Biochemist: A glutamine meets a nanobody arginine at this site on PCu(A)C, a copper chaperone from Rhodomicrobium.

The target sequence is: MKRHLLAAGALALSGIAAASAHSYLQNGISILHPWARPTAEAAKTGAVYLSLSNRGDAADTLVSASTPVADKAEIHEHVEENGVLKMRAVPGGLKLAPGASAEFKPGGLHVMLFGLKQRLEEGASFPLTLVFDKAGPVPLEARVQRGPSGDAAPADASGSHGAHQSGDHNSH

The starting nanobody, numbered sequentially rather than by an antibody scheme, is: QLQLVESGGGLVQAGGSLRLSCTASGSTSLMGWFRQGPGKEREFVAYIDFRDGKIYYADSVKGRFTISRDNAKNTLYLQMNSLKSEDTAVYYCAAVPAGSFGLRVWGKGTRVTVSS

Computed backbone of the complex, before any changes:
């Protein structure tokens, strides 16, 4: 009885870029889905959102951020005082105990961009660096999109396959 | 494929100086140094973001260590002055290749031992 090894085409091309999944892990710090809203043509400010967690055994602090598309980037939060919603820089940076998580979302924590040097256009990406006291600088790529997922058609969405395809065949 | 070759590690007395070098085989957008001491986690030391020229230092090395580069040689330097026993570690060069999405590449490391 003859056994034939199927010569399955061994494509040595892995082609997997870890950063293209918009997730980052360094020294136990996990950063997921950095994104920003599109900005109007004359806008001078922007905001970046992401998910952040400390999977490591030691505390760390997110102390600063930077990007070449803006003059300044800061970690900001919205706080409510006496029924009034205020925005302020996080004093001393965002502390992350072991196992802690922080969600950066509209109306909460965010990376505030001041002095935008260019319009943030939907579908574009731009470099962003988050600087941690222990993990150091973590270079990211932020995606410009209308929402955290779904709305701007996240490329890897597990959403249904059929409905989107039929919608695309028609011109407007 | 980006490769990083560190050099300049060795044995040095406390209070002494040492200069580490890291040569990259290709273009990079970010380069820096991390270190791992005996029984410790790998920690950030110094980093240059070539995209905007911004330089970062860990608090433990500010004022003692200086990071610099020679673009013509594709080489990153770490000048380490006023060395302490706490600086004993394996020092790793790290870089992000130009045009990459934050894939960080590591060198093999170079050992620095600070003795009293």
């Amino acid at each position: 009885m003859k056994r034939h090894l199927l010569a399955a085409g061994a494509l040595a091309l892995s082609g997997i870029a870890a950063a293209s999944a918009h997730s980052y892990l360094q020294n136990g710090i996990s950063i997921l889905h950095p994104w920003a809203r599109p900005t109007a043509e004359a806008a001078k400010t922007g905001a970046v959102y992401l998910s952040l967690s400390n999977r490591g055994d030691a505390a760390d602090t997110l102390v600063s951020a930077s990007t070449p598309v803006a003059d300044k980037a800061e970690i900001h939060e919205h706080v409510e005082e006496n029924g009034v919603l205020k925005m302020r820089a996080v004093p001393g940076g965002l502390k992350l105990a072991p196992g802690a998580s922080a969600e950066f979302k509209p109306g909460g924590l965010h990376v505030m961009l001041f002095g935008l040097k260019q319009r943030l256009e939907e579908g574009a990406s731009f470099p962003l660096t988050l600087v941690f006291d222990k993990a150091g600088p973590v270079p990211l790529e932020a995606r410009v999109q209308r929402g955290p997922s779904g709305d701007a058609a996240p490329a890897d969405a597990s959403g249904s396959h059929g409905a989107h395809q039929s919608g695309d065949h028609n011109s407007h | 494929q980006l490769q990083l070759v560190e050099s300049g590690g060795g044995l040095v007395q406390a209070g002494g100086s040492l200069r580490l070098s890291c040569t990259a085989s290709g273009s990079t957008s970010l380069m820096g140094w991390f270190r791992q001491g005996p029984g410790k986690e790998r920690e950030f030391v110094a980093y240059i973001d070539f995209r905007d020229g911004k330089i970062y230092y860990a608090d433990s090395v500010k004022g003692r260590f200086t990071i610099s580069r020679d673009n013509a040689k594709n080489t990153l330097y770490l000048q380490m002055n006023s060395l302490k026993s706490e600086d004993t570690a394996v020092y790793y060069c790290a870089a992000v290749p130009a045009g990459s999405f934050g894939l960080r590449v590591w060198g093999k490391g170079t050992r620095v031992t600070v003795s009293s």

Structural biologist: The structures, and whether each mutation helps or hurts binding, come from computation and have no experimental confirmation. Each design builds on the best so far, the template.

Biochemist: Binder Arg104 lies against target Gln26, hydrogen-bonding to it and to the target's Pro137 backbone. What does Arg104Leu do?

Structural biologist: It is expected to hurt. No reliable binding pose emerges, plausibly because leucine's side chain cannot form either hydrogen bond.

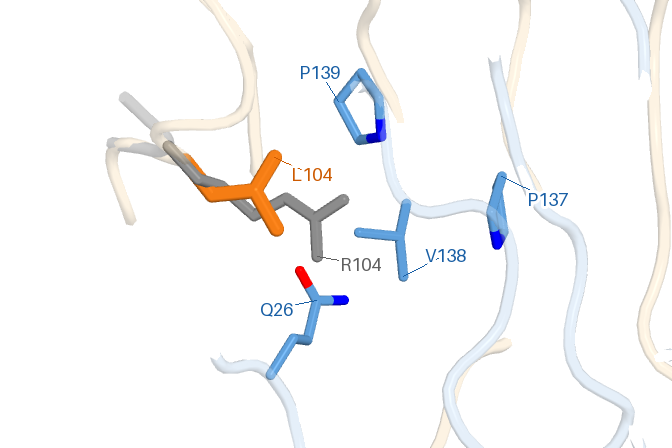
Arg104Leu overlaid on the template pose near target Gln26 and Pro137, with the old side chain gray, the new one orange and target residues blue. These views use one predicted model apiece and draw its polar contacts as dashes; the discussion ignores those that don't recur across predictions.

Biochemist: And Leu30Trp, where the leucine rests on target Pro139?

Structural biologist: A predicted loss, with the nanobody's placement uncertain. Tryptophan's double ring may be too bulky here.

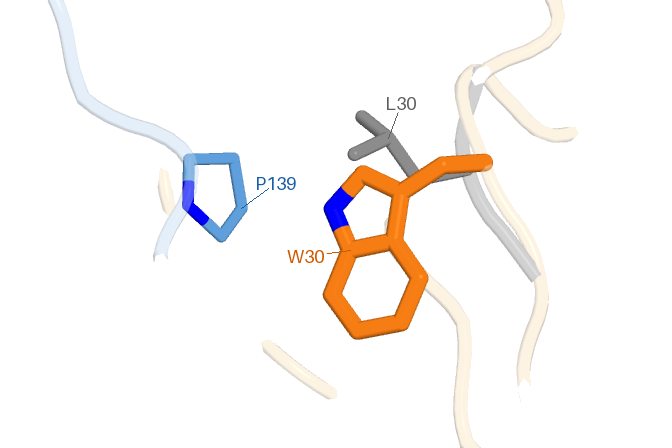
Leu30Trp overlaid on the template pose beside target Pro139.

Biochemist: Binder Asp49 hydrogen-bonds to target Thr129. How does Asp49Thr fare?

Structural biologist: It is predicted to diminish binding. There is no dependable pose, but threonine may lack the reach of aspartate's carboxylate.

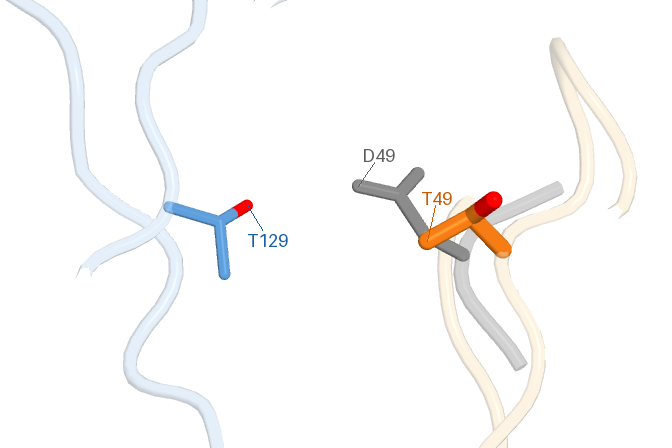
Asp49Thr overlaid on the template pose beside target Thr129.

Biochemist: What about Leu30Phe, again at the contact with target Pro139?

Structural biologist: The modelled interface improves, and this becomes the template. Phenylalanine meets the same proline, probably offering it a flat aromatic face without tryptophan's bulk.

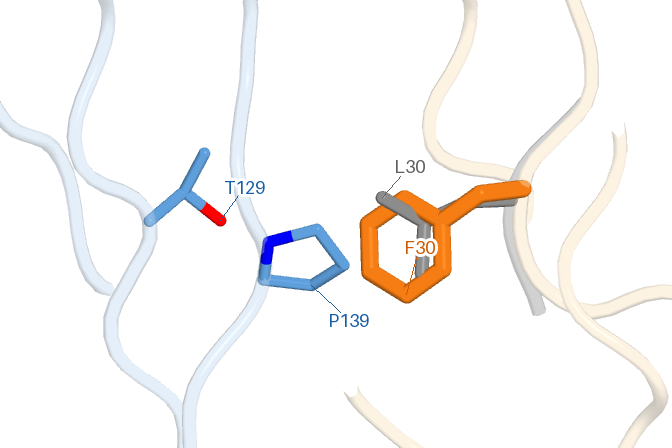
Leu30Phe with target Thr129 and Pro139.

Biochemist: The backbone of binder Gly102 hydrogen-bonds to target Gln26 and the target's Pro139 backbone. What happens with Gly102Ile?

Structural biologist: Binding is expected to suffer, and no convincing pose appears. Such a close backbone approach may leave no room for a side chain.

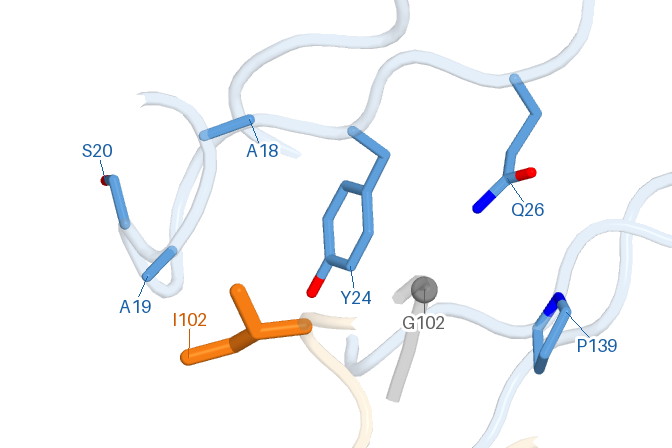
Gly102Ile overlaid on the template pose near target Tyr24, Gln26 and Pro139.

Biochemist: And Arg104Met? The arginine now bonds to the target at Gln26 and the backbones of Ala135 and Pro137.

Structural biologist: The modelled interface deteriorates. Methionine still leans on target Gln26 but makes none of those hydrogen bonds, suggesting that length alone is insufficient. Binder Phe34 and Arg42 also lose their respective contacts with target Ala135 and Asn27.

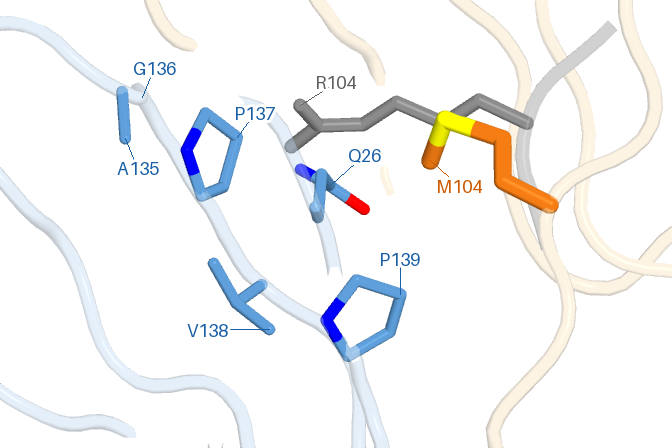
Arg104Met with target Gln26, Ala135 and Pro137.

Biochemist: Binder Phe101 only grazes target Tyr24, Pro139, Leu140 and Glu141. What does Phe101Trp do?

Structural biologist: Predicted binding is essentially unchanged, so the template stays. Tryptophan settles against the first three, but the added contact brings no evident benefit.

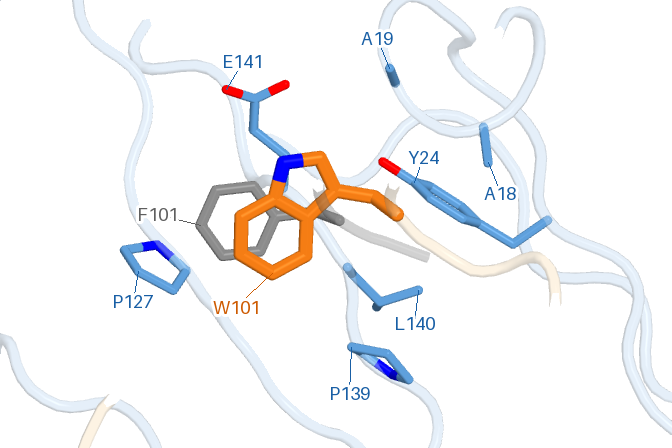
Phe101Trp with target Tyr24, Pro139, Leu140 and Glu141.

Biochemist: And Leu103Trp, where the leucine just brushes target Gln26?

Structural biologist: A large predicted loss, without a trustworthy pose. That faint contact hardly explains it, though the loop may be unable to accommodate tryptophan.

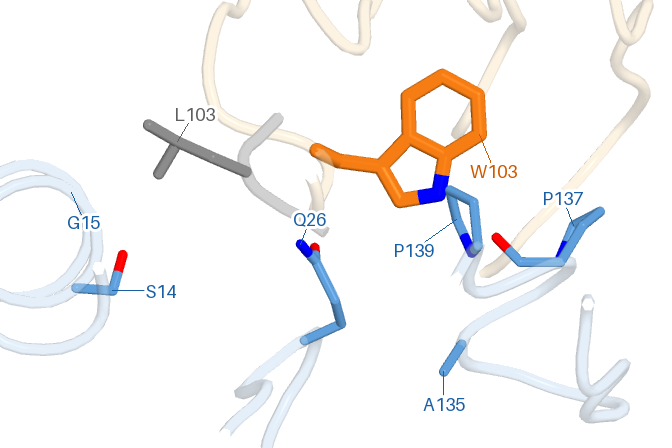
Leu103Trp overlaid on the template pose near target Gln26, Pro137 and Pro139.

Biochemist: What about Gly102Leu, at the glycine bonded to target Gln26 and Pro139?

Structural biologist: It is expected to hurt. Both backbone bonds disappear, and leucine merely skims target Ala18, His22, Ser23 and Tyr24, again suggesting that a side chain does not fit. Binder Tyr56 gains contact with target Thr129, but binder Glu43 loses its salt bridge to target Lys134.

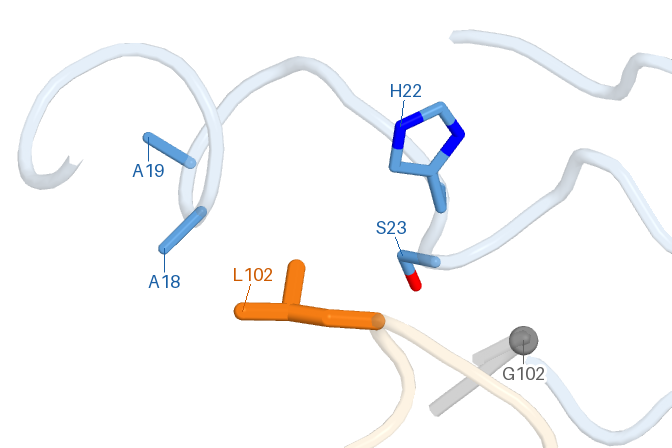
Gly102Leu, with the template overlaid on the new pose, near target Ala18, His22 and Ser23.

Biochemist: In this template, binder Asp49 scarcely reaches target Thr129. How does Asp49Met do?

Structural biologist: It is predicted to diminish binding sharply, leaving the pose unresolved. Since threonine also fares poorly, aspartate may have a structural role that its contacts do not reveal.

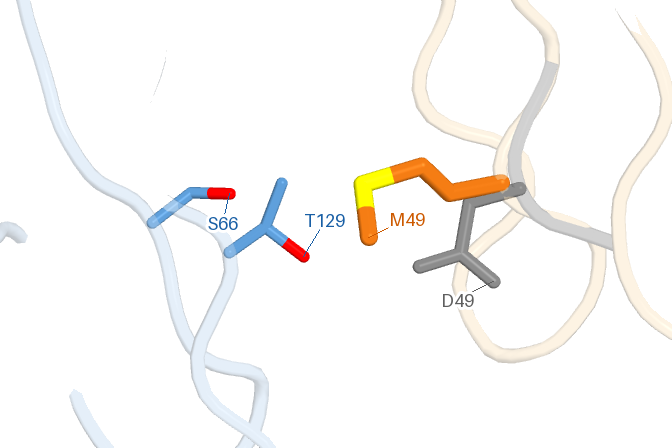
Asp49Met overlaid on the template pose near target Ser66 and Thr129.

Biochemist: And Asp52Ser, at a residue with no consistent target contact?

Structural biologist: A predicted loss. Serine has no lasting contact either, so the interface offers no explanation.

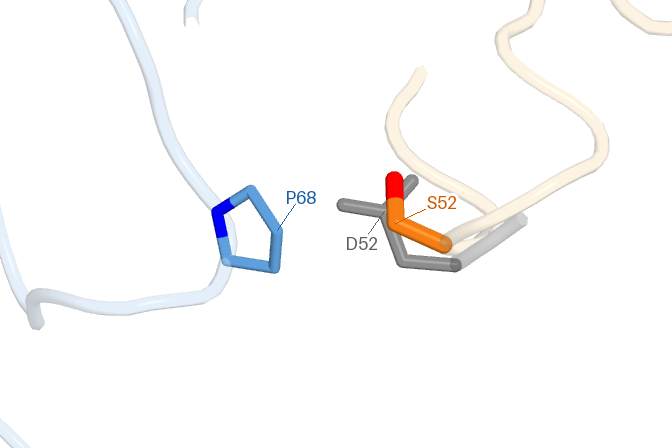
Asp52Ser with target Pro68.

Biochemist: What of Phe101Leu, replacing the ring that grazes target Tyr24, Pro139, Leu140 and Glu141?

Structural biologist: It is predicted to boost binding greatly and becomes the template. Leucine nestles against target Tyr24 and Leu140. Binder Arg104 adds hydrogen bonds to target Gln26 and Asn27, and binder Tyr56 meets target Thr129. Binder Glu41 escapes the like charge of target Asp57, although binder Arg42 loses its bond to target Asn27. The smaller, branched side chain probably lets the whole interface seat better than either aromatic does.

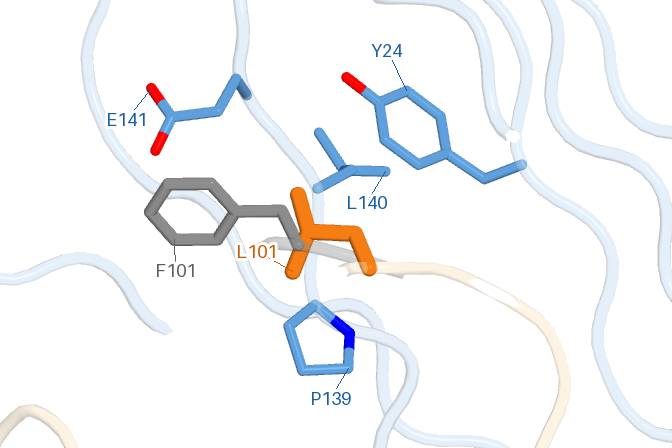
Phe101Leu with target Tyr24, Pro139, Leu140 and Glu141.

Biochemist: Binder Arg104 now links target Gln26, Asn27, Ala135 and Pro137. What follows from Arg104Asn?

Structural biologist: The modelled interface deteriorates markedly. Asparagine bonds only to target Gln26, the pose moves, and binder Phe34, Glu41 and Tyr56 give up packing contacts, though others form. The position seems to need both reach and hydrogen-bond donors.

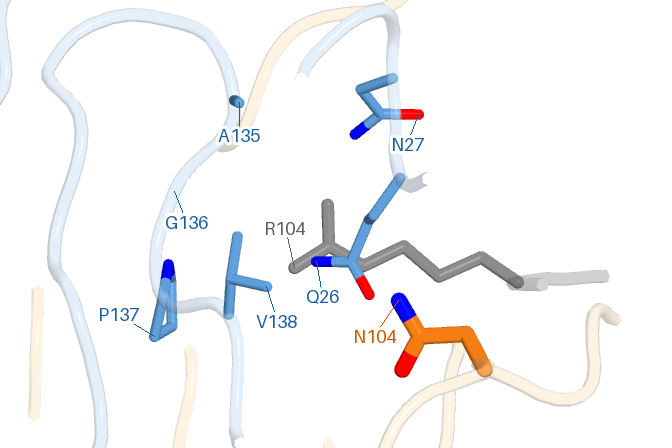
Arg104Asn with target Gln26, Asn27, Ala135 and Pro137.

Biochemist: Binder Val96 makes only glancing contact with target Gln26. What about Val96Met?

Structural biologist: The prediction is about level, so the template is kept. Methionine reaches target Pro139 and binder Lys54 meets target Ser66, apparently to little effect.

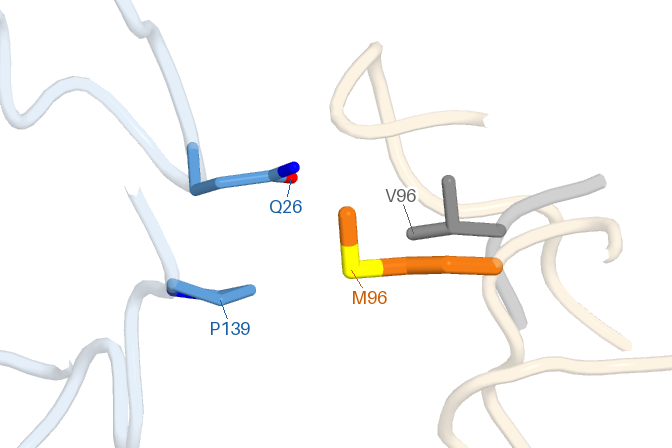
Val96Met with target Gln26 and Pro139.

Biochemist: And Val96His, from that same light contact with target Gln26?

Structural biologist: It is expected to hurt badly. Histidine also reaches target Pro139, but the nanobody shifts. Binder Leu103 leaves target Leu25 and the backbone of binder Arg104 releases target Gln26, while binder Arg51 gains a bond to target Thr129. A rigid, polar ring may disturb a spot where flexible methionine adapts.

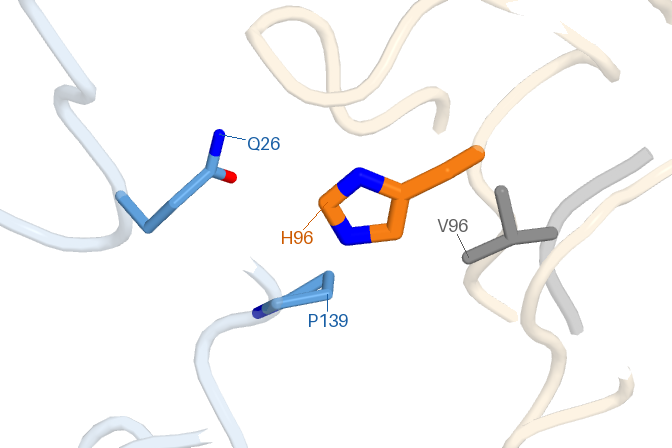
Val96His with target Gln26 and Pro139.

Biochemist: Which design comes out best overall?

Structural biologist: Leu30Phe + Phe101Leu, a large predicted gain over the start, with a confidently modelled interface.

Its sequence is: QLQLVESGGGLVQAGGSLRLSCTASGSTSFMGWFRQGPGKEREFVAYIDFRDGKIYYADSVKGRFTISRDNAKNTLYLQMNSLKSEDTAVYYCAAVPAGSLGLRVWGKGTRVTVSS

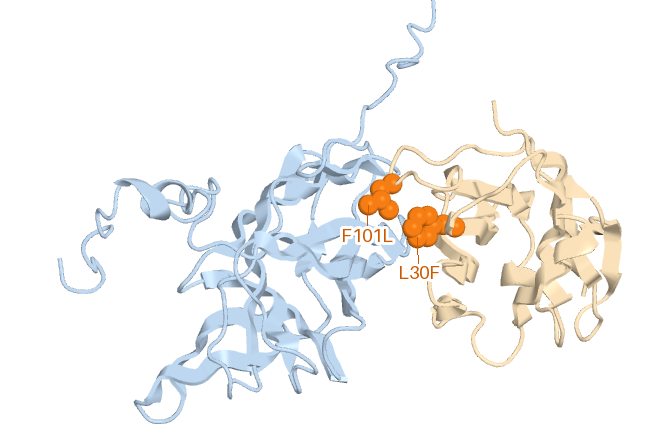
The final complex, with the target pale blue, the binder pale orange and the Leu30Phe + Phe101Leu side chains as orange spheres.

Biochemist: So what does this target want from a binder?

Structural biologist: The predictions favor well-sized hydrophobic side chains: binder Phe30 on target Pro139, and binder Leu101 on target Tyr24 and Leu140. The binder's aromatic Phe34, Phe44, Tyr47 and Tyr56 together cover target Ala135 to Pro137. For polar anchoring, they favor binder Arg104, with its hydrogen bonds around target Gln26, while binder Glu43 pairs with target Lys134.

They also favor keeping the binder's Gly102, Leu103, Asp49 and Asp52, and avoiding tryptophan at 30 or 103 and histidine at 96. Extra contact alone, as with tryptophan at 101 or methionine at 96, brings no predicted gain.